Nanobody swaps against an aminopeptidase P family domain

The target is an aminopeptidase P family N-terminal domain-containing protein from Mesorhizobium sp., and the sequence may cover just one domain.

Target sequence: MATTSAAIPLTGLSFPKSEYERRLQNVFEAMERAKLDALVVSSHGRLQYLSGYNGRGAYFAPFPLILVPGQKPVMVVREYEMGAVRPDTWVEEIVPYT

Starting nanobody: QVQLQESGGGLVQAGGSLRLSCAASGNVGSIVWVGWYRQAPGKERELVASIILGVVIKYADSVKGRFTISRDNAKNTVYLQMNSLKPEDTAVYYCAAQLMDGEIVPLSPNRDNLYWGQGTQVTVSS

Predicted complex (target, then binder):
């Protein structure tokens, strides 16, 4: 687990991290009821709801959020957006498109 | 529509290695998920490895540590590197792909919206 001393401050979030964690847990519970082994979410509104990210990059290209039960969420972004995305989301695993 | 073409199957002795290729064509930019399945005689088809958006990888327990899935984006090709092969790995291997079709893409164990390749035979002799 990354500590707050190792992470960029989360000043861009509209809610506490615990609210986004609650939202994510609700999604995982719904996935379990639906017997899904993964979910990929790419709309701007759903990305903001789950990750807190509301930057302009997500309007111009998909920033998929990959959800697998028992694993940390993974956000996929354009490489040059990495620096802008990290401070605006609680999601720790952010990877570039390849 | 996507088309998938497997290659790389064959006969190999136990302990040997093979690399399977799954070359994709058509609407390849919409592929969200690629999986390798296998079907041995008299058995149901089983998922052995999968990859989501080139990033999130999953393996069946029976192949962990021996098989590696990977993607070459320039060639639109997904590979299955199979090492330390055993006779029980003998099967027809199929690649399958699911396309992103909307804002939410649920992935379930019993997918019925997959595009399939034709299969390639892998035979491991003792």

Numbering is sequential along each chain, not by an antibody scheme. All structures and outcomes here are computed, and none is measured in an assay.

The nanobody's CDR3 lies along a target strand, pairing backbones with D37, A38, V40 and the following S42. Binder E103 and R111 form salt bridges with target R46 and D37, respectively. CDR2 covers target P64, I66 and V95, while CDR1's V32 meets target V40 and framework N73 hydrogen-bonds to target T98. Each candidate makes swaps in the incumbent, the best binder so far.

1. Problem: Binder V56 rests against target I66, and P109 against target D37. What does V56→W/P109→K do?

Solution: Predicted binding is about unchanged, so the starting design stays. W56 adds target V68, and K109 gains a salt bridge to target E32 and a backbone bond to K35. These contacts do not explain the tie.

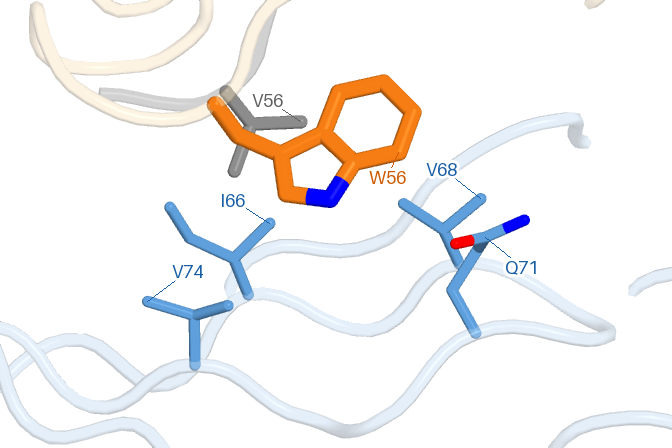
V56→W near target I66, V68, Q71 and V74, with the old side chain gray, the new one orange and target residues blue. These views use one predicted model apiece and draw its polar contacts as dashes; the text follows the consensus of the predictions, so the two can differ.

2. Problem: Binder L107 pairs backbones with target D37 and A38 and leans on A38, while S108 only grazes the target. How does L107→Y/S108→Y fare?

Solution: It comes out far behind in the prediction. The backbone pairing at 107 disappears, Y107 moves to target L36, and Y108 takes over A38. Adjacent rings may push the loop out of register.

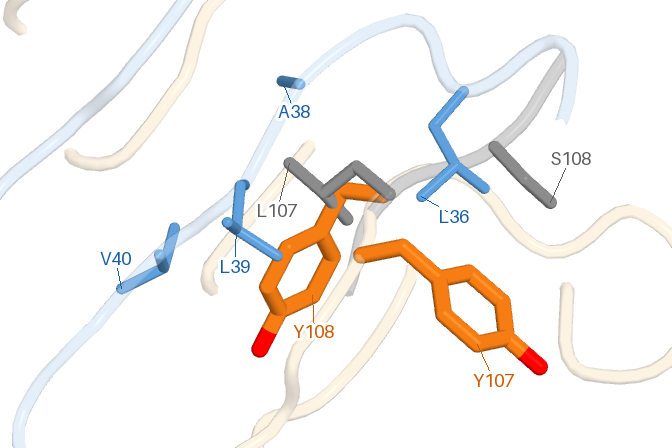
L107→Y/S108→Y near target L36, A38, L39 and V40, with the old binder laid onto the new pose.

3. Problem: What about L107→W/S108→W, at the same paired leucine and lightly engaged serine?

Solution: This is predicted to impair binding. The pairing survives, but W107 rests on target D37 instead of A38, W108 meets target L36, and binder N73 loses its bond to T98. The stretch may have little room for such bulk.

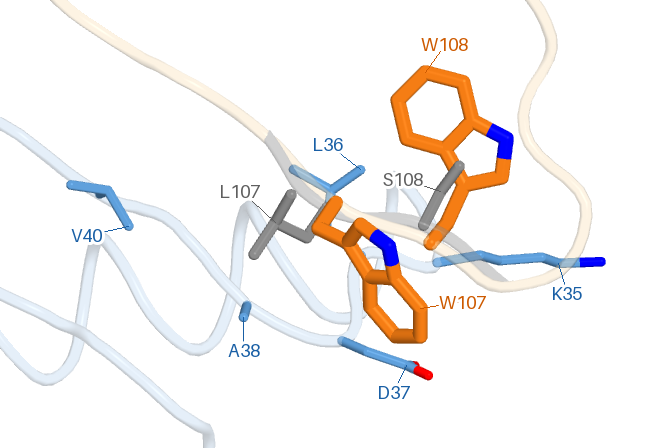
L107→W/S108→W beside target K35, L36, D37 and A38.

4. Problem: Binder I52, in CDR2, sits against target I66. What follows from I52→K?

Solution: The candidate falls far behind in the prediction, with no reliable placement on the target. A charged side chain probably suits this hydrophobic spot poorly.

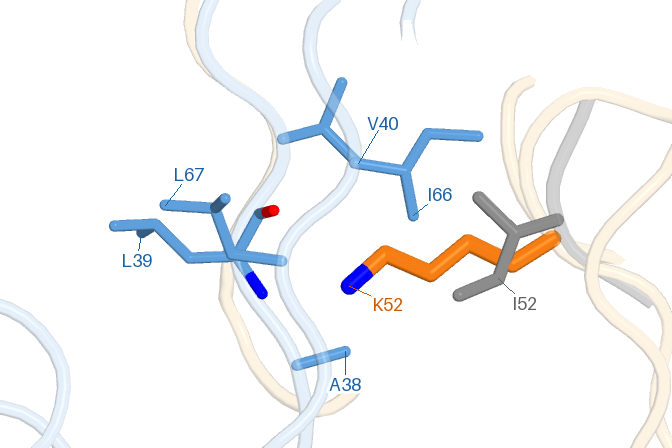
I52→K near target V40 and I66, with the variant laid onto the earlier design's pose.

5. Problem: Binder L53 covers target P64 and I66, and V105 pairs backbones with target V40. What is the effect of L53→F/V105→D?

Solution: Binding is predicted to suffer, and the binder shifts. F53 leaves I66 for target V76 and Y97, keeping P64. D105 gives up V40 for a salt bridge with target R46. The lost pairing may matter, but either swap could be responsible.

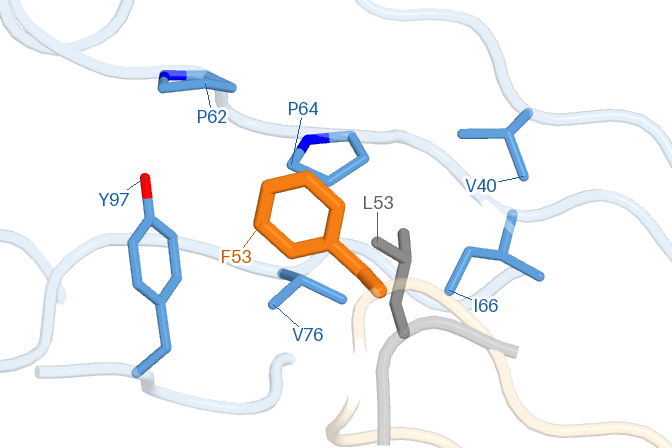
L53→F among target P64, I66, V76 and Y97.

6. Problem: Binder I104 lies against target L39 and R46. How does I104→P compare?

Solution: It is predicted to improve binding and becomes the incumbent. P104 keeps those partners, while neighboring E103 settles against target V41 and S42 and changes how it bonds to the S42 backbone. Proline may hold the loop in a shape that fits.

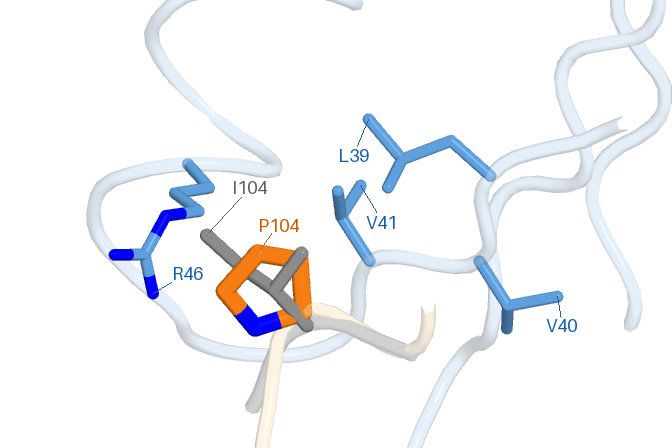
I104→P beside target L39, V41 and R46.

7. Problem: Binder I52 still meets target I66. What does I52→Y do?

Solution: It is predicted to impair binding severely, and no dependable pose emerges. Tyrosine is uncharged, so this position probably demands the right size and shape as well as nonpolar character.

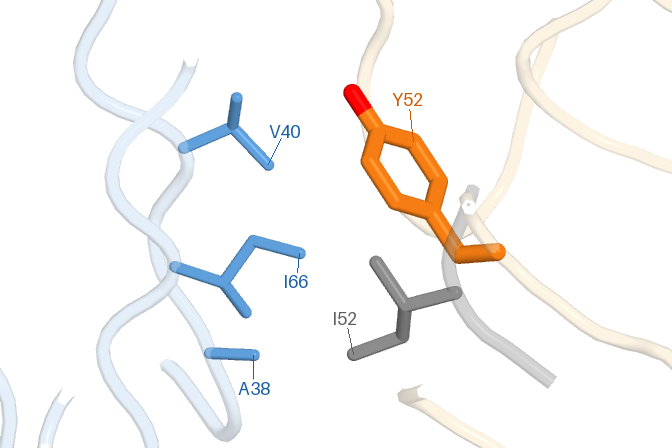
I52→Y near target A38, V40 and I66.

8. Problem: Binder E103 hydrogen-bonds to target S42 and S43 and forms a salt bridge with R46. What happens with the shorter acid, E103→D?

Solution: The prediction is about level, and E103 stays. D103 retains the serine bonds and the salt bridge, which probably accounts for the tie.

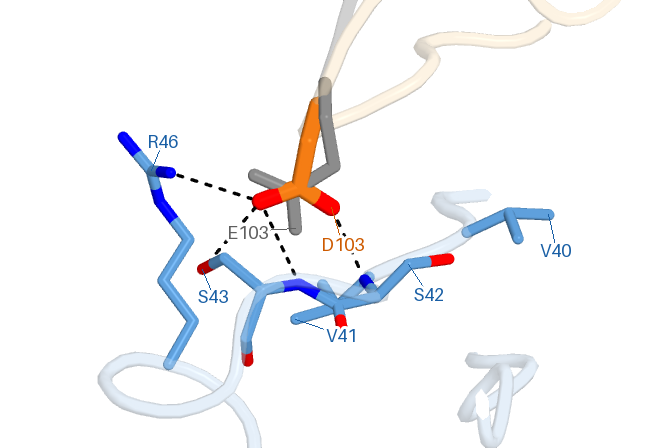
E103→D beside target S42, S43 and R46.

9. Problem: Binder G29 has no lasting target contact, P106 touches target L36, and P109 touches D37. How does G29→S/P106→A/P109→R fare?

Solution: It comes out ahead in the prediction, and all three swaps carry forward. S29 stays free and A106 keeps L36. R109 forms salt bridges with target E32 and D37 and a backbone bond with K35. Bridging both acids, which the earlier K109 does not do, is a plausible cause, though no swap is isolated.

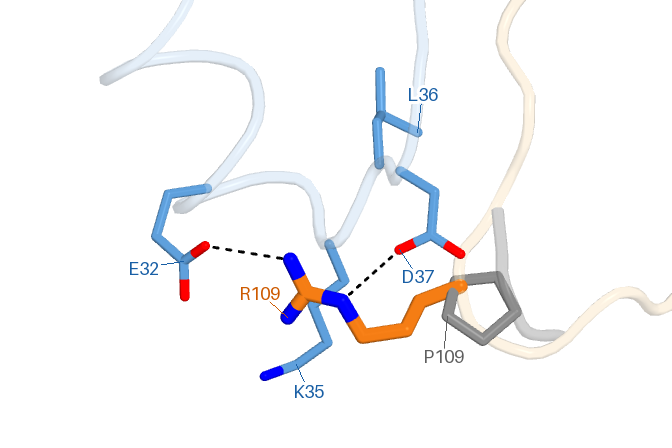
P109→R among target E32, K35, L36 and D37.

10. Problem: Binder W33 makes no steady contact, and V105 holds target V40 through its backbone. What comes of W33→Y/V105→W?

Solution: The pair is predicted to improve binding and joins the incumbent. W105 keeps the backbone bond and also lies against V40, which binder L53 now reaches too. Fuller cover of this hydrophobic residue may explain the gain, although Y33, still off the target, could help indirectly.

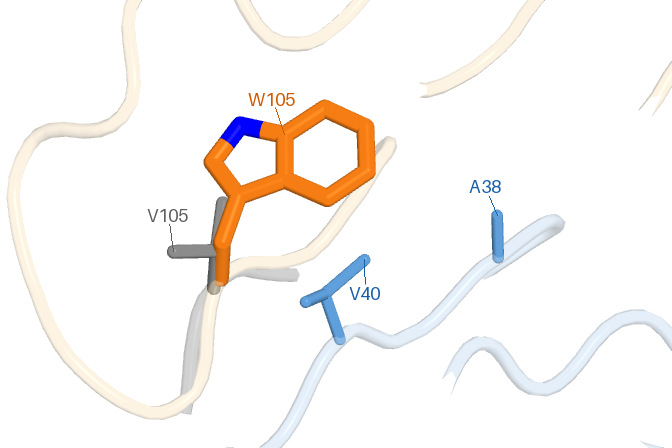
V105→W beside target A38 and V40.

11. Problem: Binder W105 covers target V40, A106 touches L36, and R109 bridges E32 and D37. What does W105→V/A106→P/R109→G do?

Solution: Predicted binding drops sharply. V105 retains only its backbone bond, P106 still meets L36, and G109 merely brushes D37. Binder R111 also loses its salt bridge to D37. The missing charge pairs and reduced packing probably both contribute.

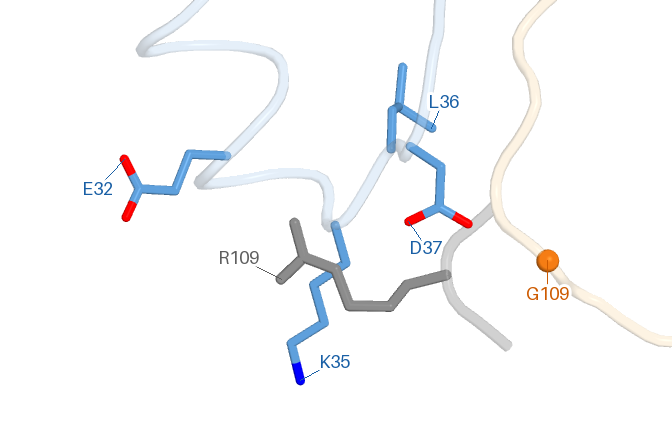
R109→G near target E32, K35 and D37.

12. Problem: Binder A106 rests on target L36. How does A106→Q compare?

Solution: Neither comes out ahead in the prediction, so A106 remains. Q106 reaches target L39 as well, while binder E103 loses some packing against R46. The position appears fairly tolerant.

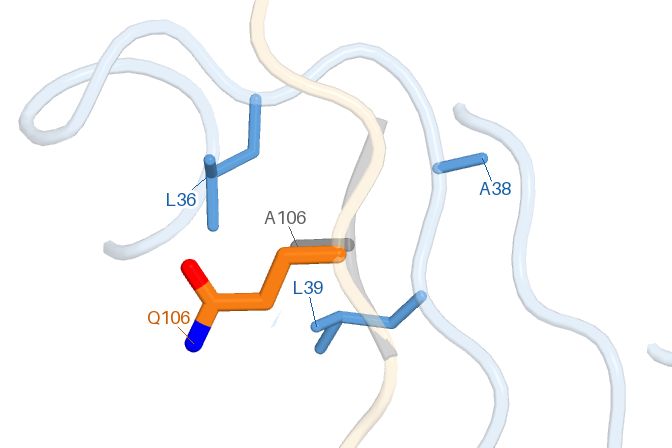
A106→Q beside target L36, A38 and L39.

13. Problem: Binder V56 touches target I66 and V74, P104 touches L39 and R46, and L107 lies along D37 and A38. What follows from V56→I/P104→F/L107→V?

Solution: This candidate is predicted to impair binding greatly. I56 keeps its partners, F104 trades R46 for target V41, and V107 stays paired but loses packing on D37. Binder E103 loses packing on V41 and S42. Removing the proline may unsettle the loop, but its share is unknown.

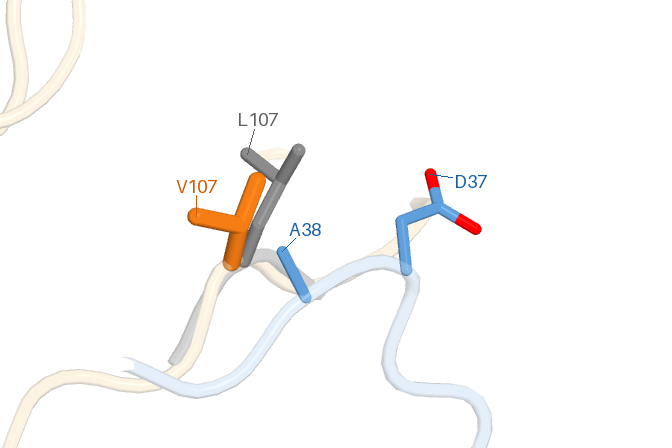
L107→V beside target D37 and A38.

14. Problem: Binder E103 still contacts target V41, S42, S43 and R46. What does E103→D do in the current incumbent?

Solution: This time it comes out behind in the prediction. D103 holds the serines but loses V41 and the R46 salt bridge. The loop, altered since candidate 8, may now need glutamate's longer reach.

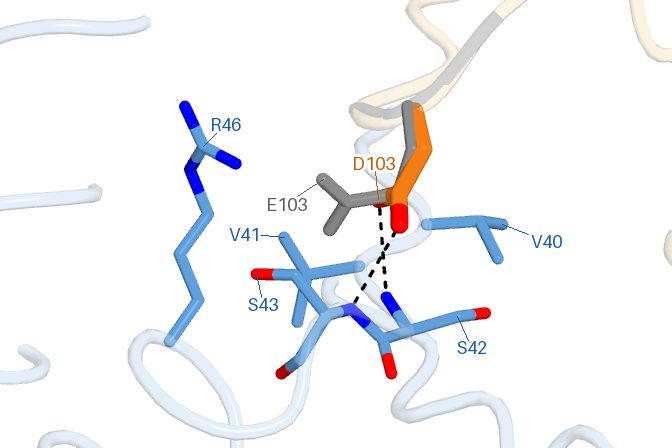
E103→D near target V41, S42, S43 and R46.

15. Problem: Binder L107 pairs with and covers target D37 and A38, and S108 skims K35 and L36. How does L107→G/S108→D fare?

Solution: It lands far behind in the prediction. G107 keeps the backbone bonds but loses the packing, D108 makes little contact, and binder R111 lets go of D37. Glycine may loosen the strand, and the new acid may repel D37.

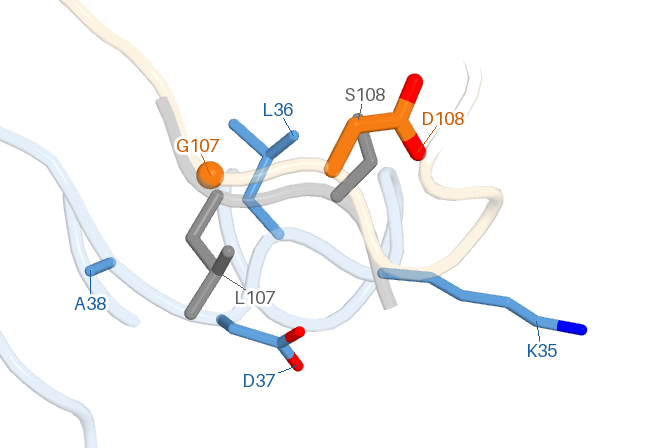
L107→G/S108→D along target K35, L36, D37 and A38.

16. Problem: Binder L53 sits on target V40, P64 and I66. What is the effect of L53→Y?

Solution: Predicted binding hardly changes, and L53 is kept. Y53 covers the same patch, suggesting room for a ring. Binder N73 regains its bond to target T98, while E103 and L107 lose some packing.

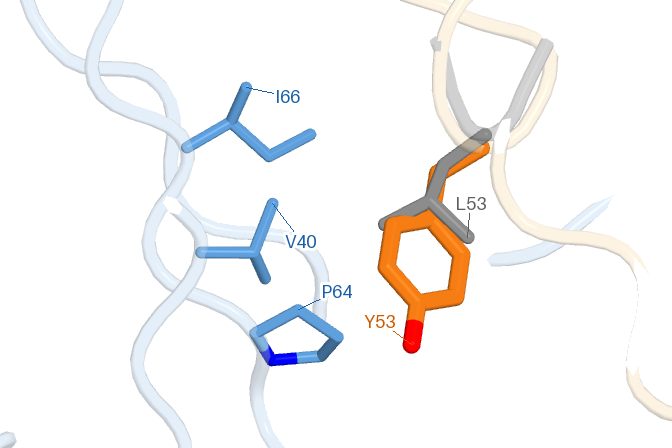
L53→Y against target V40, P64 and I66.

17. Problem: Binder I57 only grazes target Q71. What does I57→T do?

Solution: The two are about even in the prediction, so I57 stays. T57 gains a hydrogen bond involving backbone with Q71, apparently too peripheral to matter.

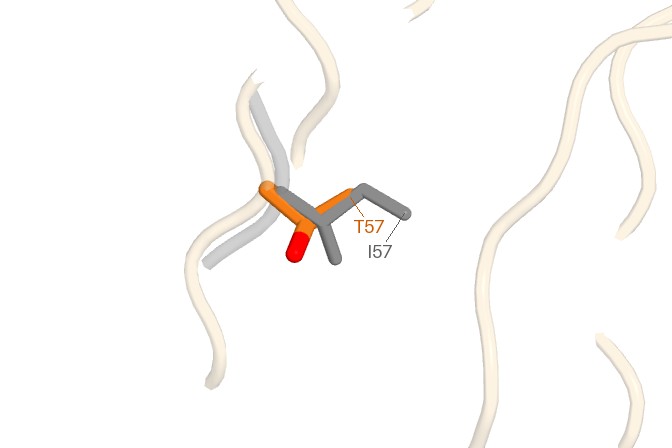
I57→T, with no target residue close enough to be drawn.

18. Problem: Binder E103 forms a salt bridge with target R46, and R111 with target D37. What comes of E103→R/R111→Y?

Solution: A large loss of binding is predicted. Neither new residue keeps steady contact with the target. R103 is probably repelled by R46, and Y111 has no charge to offer D37.

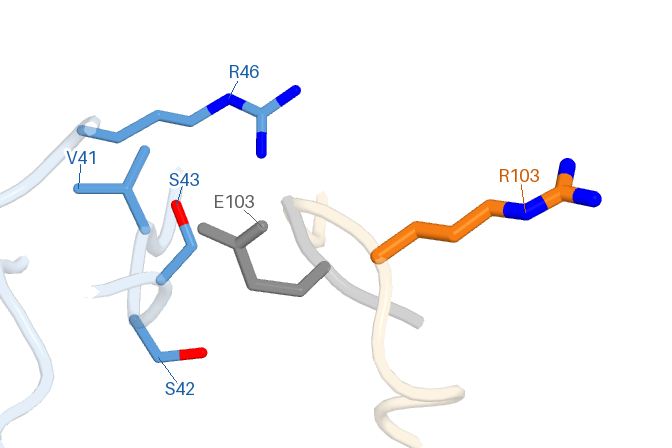
E103→R near target V41, S42, S43 and R46.

19. Problem: Binder I52 meets target I66, and S108 skims K35 and L36. How does I52→P/S108→A compare?

Solution: It comes out far behind in the prediction, without a trustworthy pose. Lysine and tyrosine at 52 each do the same, so proline is the likelier cause, perhaps by distorting CDR2.

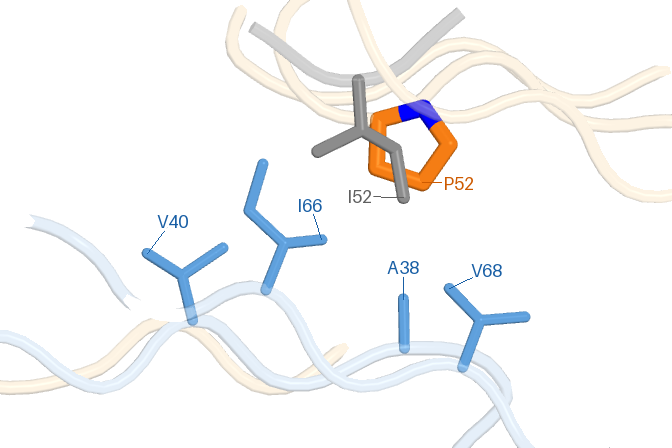
I52→P near target A38, V40, I66 and V68.

The best design is candidate 10, carrying G29→S/W33→Y/I104→P/V105→W/P106→A/P109→R. It comes out far ahead of the start in the prediction, with a confidently modelled interface.

Final nanobody: QVQLQESGGGLVQAGGSLRLSCAASGNVSSIVYVGWYRQAPGKERELVASIILGVVIKYADSVKGRFTISRDNAKNTVYLQMNSLKPEDTAVYYCAAQLMDGEPWALSRNRDNLYWGQGTQVTVSS

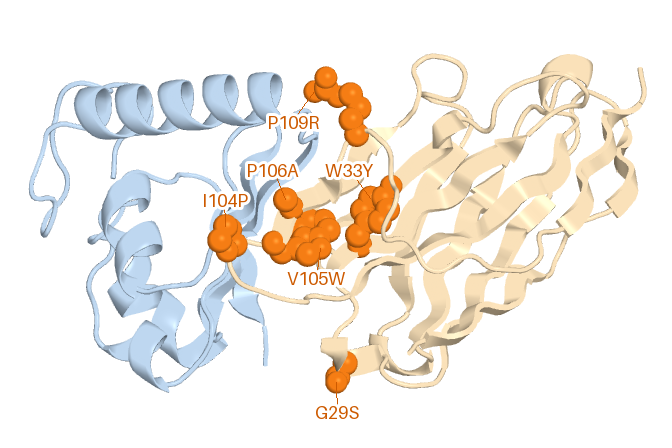
The whole final complex, with the target pale blue, the binder pale orange and side chains that differ from the start as orange spheres.

The predictions favor a CDR3 that pairs backbones with target D37, A38 and V40 and has complementary charges at each end. Binder 103 wants an acid, preferably glutamate, for target R46, and arginines at 109 and 111 suit the acidic patch of target E32 and D37. Between them, the favored binder residues are proline at 104, tryptophan at 105 over target V40, and leucine at 107. In CDR2, I52 and nonpolar neighbors at 53, 55 and 56 cover the hydrophobic surface around target I66. Binder 53, 57 and 106 allow some variety.

The predictions argue against lysine, tyrosine or proline at binder 52. They also disfavor, from combined swaps only, bulky rings at both 107 and 108, shrinking L107, and removing or reversing the charges at the ends of the paired stretch.